Side-chain changes in a nanobody modelled against the thioesterase THEM4

The starting design was a 122-residue nanobody (VHH), modelled against the helices and loops of acyl-coenzyme A thioesterase THEM4 from Bacillota, possibly one domain of the protein. All structures and outcomes here were computed, and none was confirmed by experiment. Numbering is sequential along each chain, with no antibody scheme.

Target: MSEHSLTRQAMEAALRALEQQVQEEQAGTINSWLCPHFESCDPEGRIYTCSFALRKEYANPGGTLHGGLVGVIFDTAMGHLSALYAGGMTPTVTMNISYLRPVPVDGPVLVRSRLDKPGQTINYISAEAFTASAPEKILATASGAYLALRNK

Starting nanobody: QVQLVESGGGLVQAGGSLRLSCAASGLTFSSNGSGWFRQAPGKEREFVAAIYRSGSTTYADSVKGRFTISRDNSKNTQYLQMNSLKPEDTAVYYCAAFLVSGGGFPALQIYWGQGTQVTVSS

Here is the predicted structure of the unmutated complex.
Amino acid sequence: MSEHSLTRQAMEAALRALEQQVQEEQAGTINSWLCPHFESCDPEGRIYTCSFALRKEYANPGGTLHGGLVGVIFDTAMGHLSALYAGGMTPTVTMNISYLRPVPVDGPVLVRSRLDKPGQTINYISAEAFTASAPEKILATASGAYLALRNK
Amino acid sequence: QVQLVESGGGLVQAGGSLRLSCAASGLTFSSNGSGWFRQAPGKEREFVAAIYRSGSTTYADSVKGRFTISRDNSKNTQYLQMNSLKPEDTAVYYCAAFLVSGGGFPALQIYWGQGTQVTVSS
């Protein structure tokens, strides 16, 4: 993070700026189709919550979100949080997903990510996916490691 | 190197207006998000306004309807037009830029200006 204190409002503005640029720069890509929408953040806990508008076209044959696209929404949300704290490029090194319940495609799904351990070279992030109507009913979890490639 | 330079601050009576400017070098506002923050003595730095690459804007509730953020891409400069100023608006105002690098991996850097003082007398 920069030399200034991170406030909730600065964290929100930065994440919204990233959302907007990804949406526009990457039009016609999976990232723009599954672009996160800012919901809330907590800089003290290093927590970022966003939502993804899902569609029936994203479903597996069973009618719920394709398991690979669950990976996309986690990677995007966790990557944006990592980018904020890395202050630079943040490639994914590893990500592990536990699929606990089917993820519906008929409404938004929320992802709450937490930077568990900031590092000089690796950021460790965990996340969970849920719906607004049943936030305690966790649909999937993820954990991952992201390179912190800082630009000076 | 990225530099953000604010100008246009000063002393103004309540009800008055000021326009802040922030000129950038080393990045372009048309390709990135940018905004204004402020910090009064003894308080945390708070969000004022942002303008995004698309041109869409967001404002803190305390300034909605009074402040307008804009940019002039030909001059690589963003502005904050502050109308109906109140003593509560007294603060150091900081320009911020949210540099996002494209590609398959997100990158985000936050750059800050040095600040410009706005003082609103009653």

The nanobody lay along the target's helical stretch from Q9 to E25. Framework residues F37 and F47 covered target Q9, A10 and A13, while R45 and W112 met target H4. In CDR2, Y52 rested on target R16, A17 and Q20, R53 formed a salt bridge with E25, and S54 hydrogen-bonded to Q20 and E24. In CDR3, F98 and V100 covered target A13, A14, A17, L18 and Q21, and residues 105 to 109 reached target G79, H80, A83, L84 and the G87 to P91 loop.

Each candidate was made from, and compared with, the best design up to that point, called the parent sequence.

1. Y52R with F98Y weakened predicted binding. In the parent, both rings touched target A17, and F98 also covered A13 and A14. The candidate could not be placed reliably, so its contacts were unknown. A charge or an added hydroxyl may suit this alanine-rich surface poorly, but the two changes could not be separated.

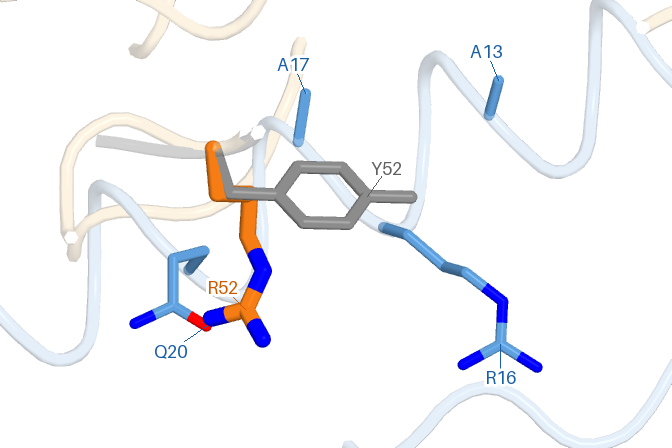
Y52R overlaid on the parent's pose near target R16, A17 and Q20, with the old side chain gray, the new one orange and target residues blue. These views use one predicted model apiece and draw its polar contacts as dashes; only those that persist from model to model count as bonds in the text.

2. S54A with P106A also gave weaker predicted binding. S54 had hydrogen-bonded to target Q20 and E24, while P106 lay against G79 and H80 and made a backbone hydrogen bond with T90. No dependable pose emerged. Alanine lacks both serine's hydroxyl and proline's constraining ring, and either loss could have mattered.

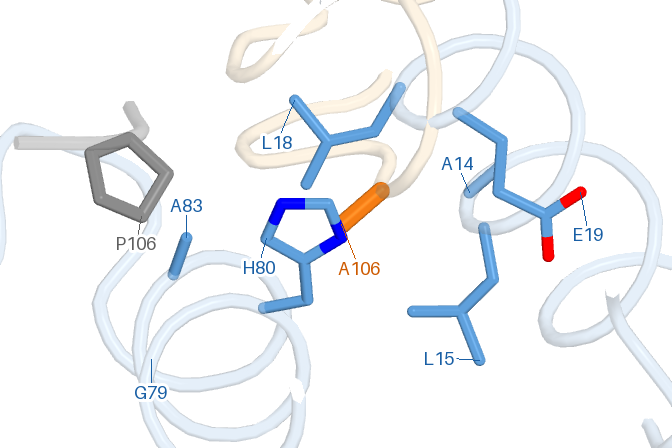
P106A overlaid on the parent's pose near target L18, G79, H80 and A83.

3. With G102Y and G103T, predicted binding was stronger. The two CDR3 glycines had only grazed target E25 and Q26. Y102 now lay against target L18, V22, Q26 and H80 and hydrogen-bonded to N31 and H80, although binder S54 lost its backbone hydrogen bond to E24. Filling that space probably helped. T103 made no lasting contact, but it may have restrained the loop. Both changes were carried forward.

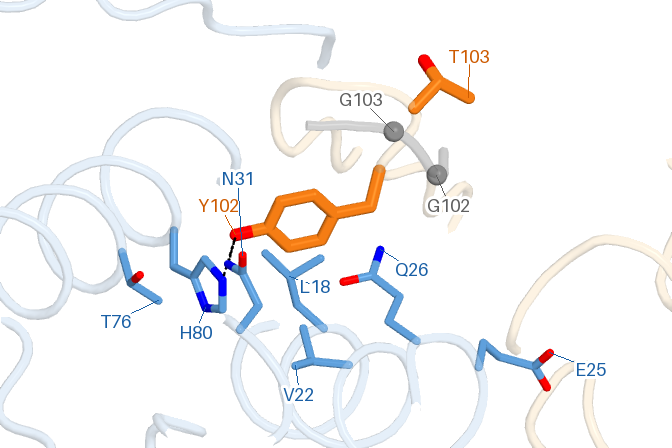
G102Y and G103T with target L18, V22, Q26, N31 and H80.

4. Y52S and A107K together made predicted binding much weaker. Y52 had covered target A17 and Q20, and A107 had sat against G88 and M89. The candidate's placement was uncertain. Serine offers little of a ring's surface, and a long, charged lysine may be hard to fit beside the target loop, so either change could have been responsible.

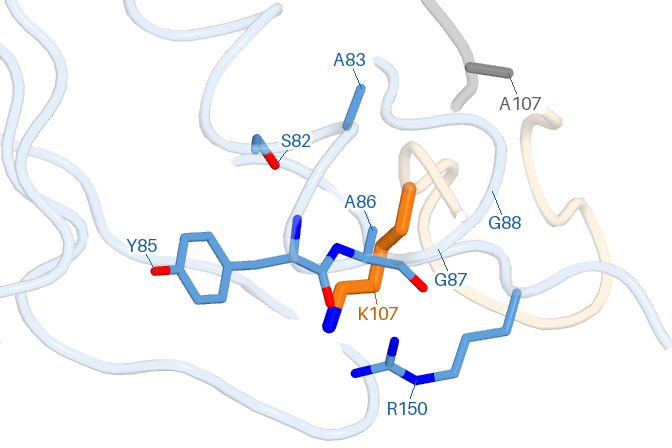
A107K overlaid on the parent's pose near target A83, G87, G88 and R150.

5. G33P with Y102L strengthened predicted binding. In CDR1, G33 had made no steady contact, whereas proline touched target A17. Leucine gave up the tyrosine's hydrogen bonds and lay against target Q21, V22, E25 and Q26. Binder F47 and V100 gained backbone hydrogen bonds to Q9 and Q21, while P106 lost its contacts with G79, A83 and T90. The tyrosine's polar bonds thus seemed dispensable, though proline's added contact and rigidity might have paid for their loss. Both changes entered the parent sequence.

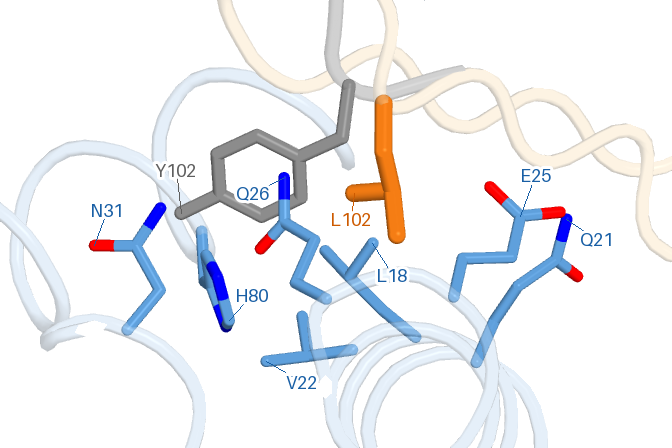
Y102L beside target Q21, V22, E25, Q26 and H80.

6. Predicted binding was much weaker with L102S and P106Q. L102 had covered the target patch around V22, and P106 had touched L18 and H80. The new complex could not be modelled with confidence. Both changes put polar groups where nonpolar side chains had met the target, a plausible cause, and the second also removed a constraint on CDR3.

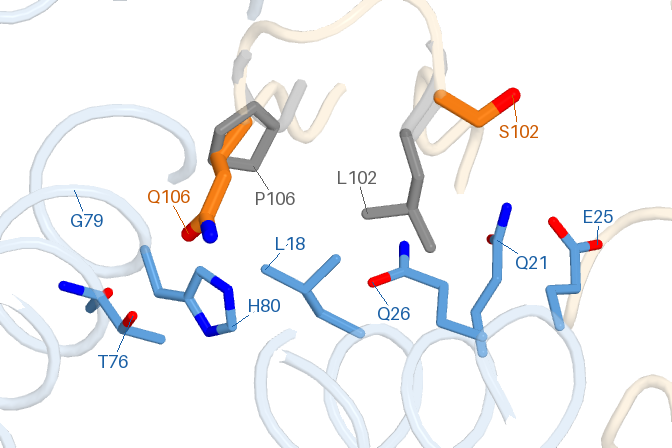
P106Q and L102S near target L18, Q21, Q26 and H80.

7. L108A, on its own, made predicted binding much weaker. The leucine had reached into a hydrophobic patch formed by target A14, L18, A83 and L84, and without it no reliable pose was found. A methyl group could hardly span those residues, which suggested that L108 anchored CDR3.

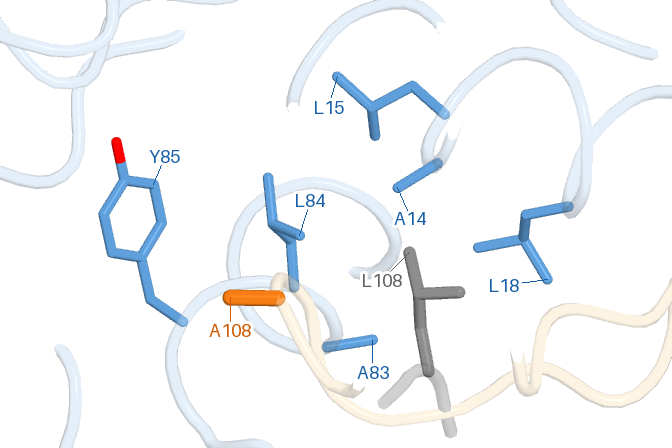
L108A overlaid on the parent's pose among target A14, L18, A83 and L84.

8. Y52E plus R53K led to much weaker predicted binding. Y52 had lain over target A17 and Q20, and R53 had paired with E25. The candidate had no trustworthy placement. Lysine kept the positive charge, whereas glutamate replaced a ring with an acid near target E24 and E25. That made Y52E the likelier culprit, though it was not tested alone.

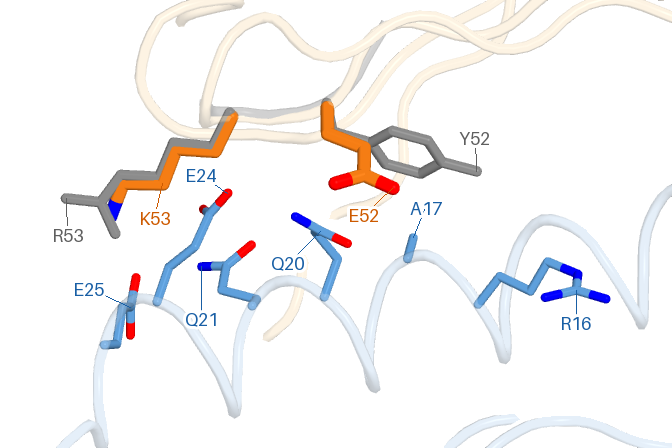
Y52E and R53K overlaid on the parent's pose near target A17, Q20, E24 and E25.

9. For P33M with L102I, predicted binding was weaker. Methionine touched target A13 as well as A17. Isoleucine kept target Q21, V22 and Q26, lost E25 and added a backbone hydrogen bond to Q26. Binder P106 and L108 regained backbone bonds to the target loop, but S54 lost a hydrogen bond to E24, F98 left A17 and P106 left L18. Methionine may have crowded F98, although these mixed shifts gave no clear explanation.

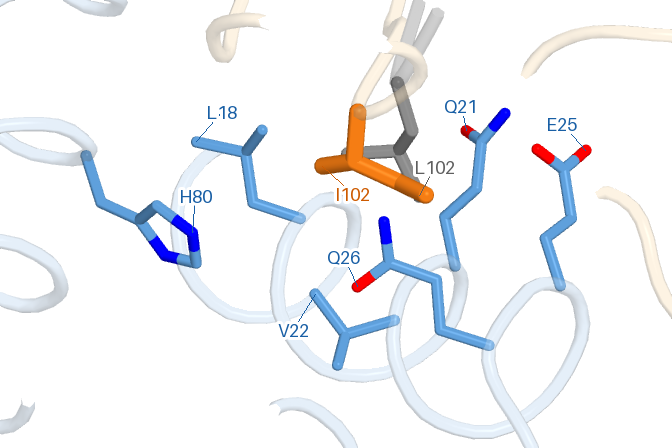
L102I beside target Q21, V22, E25 and Q26.

10. Q109D alone weakened predicted binding. The glutamine had rested against target G87 and hydrogen-bonded to N151. Aspartate lost that bond and only brushed G87, though binder F47 gained a contact with A13. The shorter, negatively charged side chain probably fitted this loop less well.

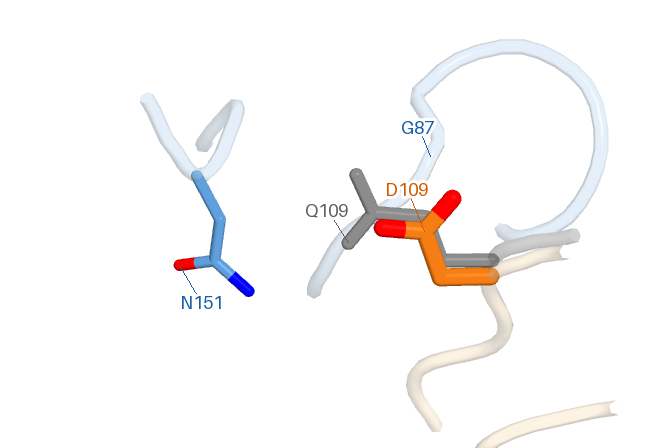
Q109D with target G87 and N151.

11. V100I alone made predicted binding much stronger. Valine had touched target L18 and Q21, and isoleucine kept both while reaching A17, although the backbone hydrogen bond to Q21 disappeared. Binder F47 gained contact with A13, and P106 lost L18. Isoleucine keeps valine's branched shape and adds one carbon, which likely filled a small gap against the helix. The change was carried forward.

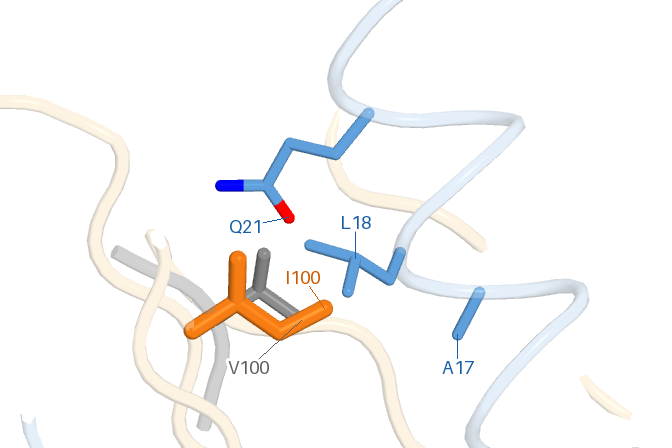
V100I against target A17, L18 and Q21.

12. Q109R left predicted binding about the same. Arginine lost the hydrogen bond to target N151 but stayed against G87. Since aspartate had lost the same bond, its poorer result probably came from its short reach or negative charge. The parent sequence kept glutamine.

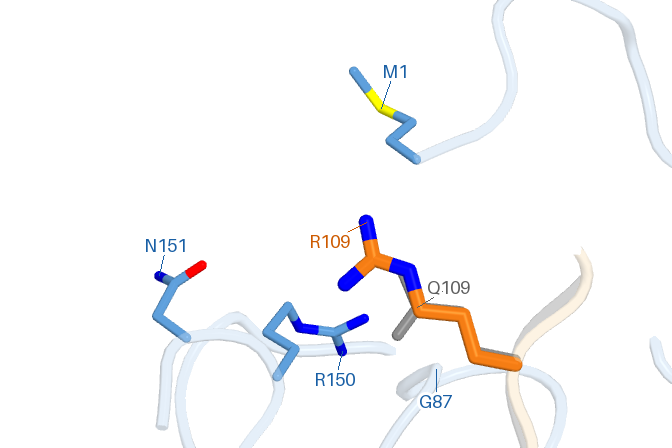
Q109R with target G87, R150 and N151.

13. With R53Y and L102K, predicted binding became much weaker. Tyrosine touched target E24 and E25 but could not replace the salt bridge. Lysine made no stable contact where leucine had covered Q21, V22 and Q26. Binder F47 lost its backbone hydrogen bond to Q9, while R45 and S101 gained others, to T7 and Q21. Losing either the charge pair or the nonpolar cover could have accounted for the result.

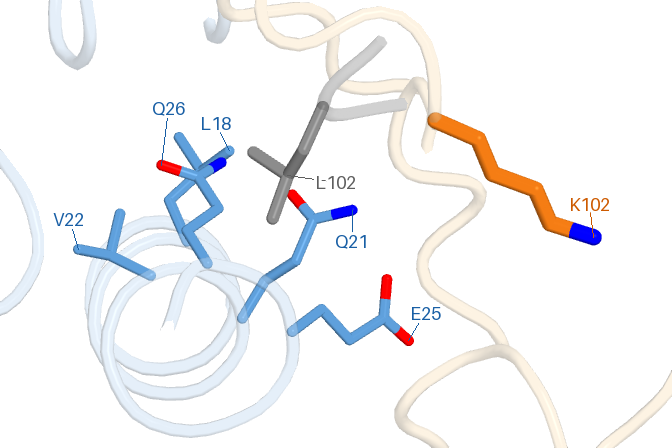
L102K near target Q21, V22, E25 and Q26.

14. Y52R, this time alone, gave much weaker predicted binding. Arginine kept contact with target Q20 but left A17. Binder F47 and S54 stopped resting on A13 and E24, while R45 and I100 gained backbone hydrogen bonds to T7 and Q21. Losing the ring over A17 was the simplest explanation, and it also fitted the earlier candidates with arginine, serine or glutamate here.

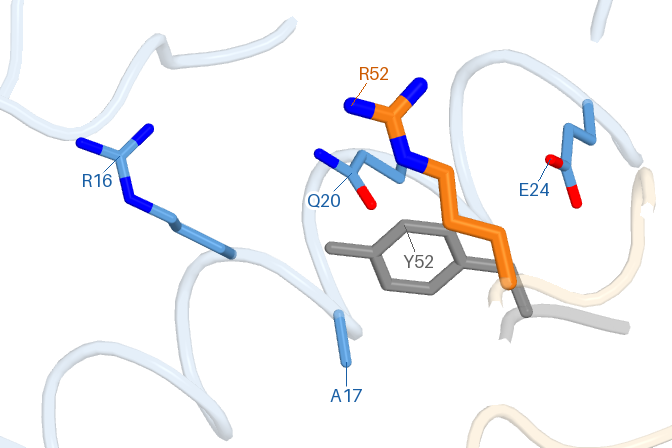
Y52R near target R16, A17, Q20 and E24.

15. P33A with I100V made predicted binding much weaker. Alanine still touched target A17, and valine touched A17, L18 and Q21 and recovered the backbone hydrogen bond to Q21. Binder Y52 gained R16, but F47 lost its bond to Q9 and S54 no longer lay against E24. These contacts explained little. Undoing V100I may have been enough to loosen the fit, so the value of proline remained unresolved.

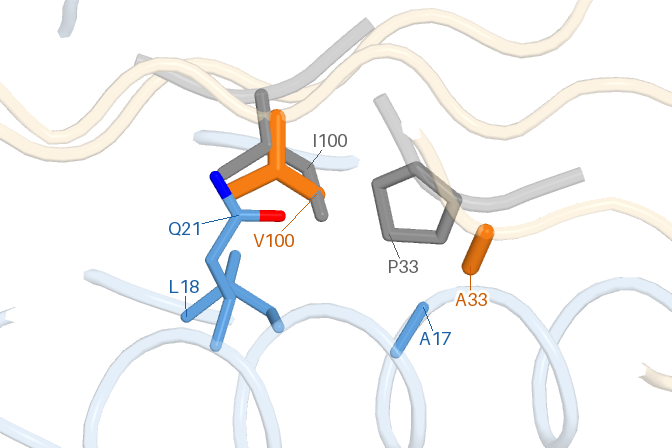
I100V and P33A with target A17, L18 and Q21.

The best design overall was candidate 11, which differed from the start by G33P, V100I, G102L and G103T. Its predicted binding was much stronger than the starting design's, and its interface was modelled with confidence.

Final nanobody: QVQLVESGGGLVQAGGSLRLSCAASGLTFSSNPSGWFRQAPGKEREFVAAIYRSGSTTYADSVKGRFTISRDNSKNTQYLQMNSLKPEDTAVYYCAAFLISLTGFPALQIYWGQGTQVTVSS

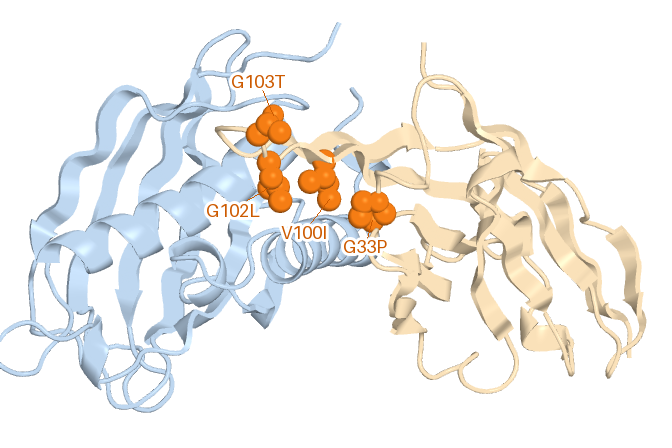
The whole final complex, with the target pale blue, the nanobody pale orange and the side chains that differ from the start as orange spheres.

Against this target, the predictions favored close nonpolar cover of the helical surface. The clearest evidence came from single changes: leucine at binder position 108 for target A14, L18, A83 and L84, isoleucine at 100 for A17, L18 and Q21, and tyrosine at 52 for A17 and Q20. Position 109 accepted glutamine or arginine beside target G87 but fared worse with aspartate.

Paired changes gave more tentative support to leucine at binder position 102 near target V22, proline at 33 and 106, phenylalanine at 98 and alanine at 107. The same held for R53 and S54, which faced target E25 and E24 with a positive charge and a hydroxyl. The predictions argued against shrinking the side chains at 52, 100 or 108, putting charge at 52 or 102, or giving up nonpolar contact for extra backbone hydrogen bonds.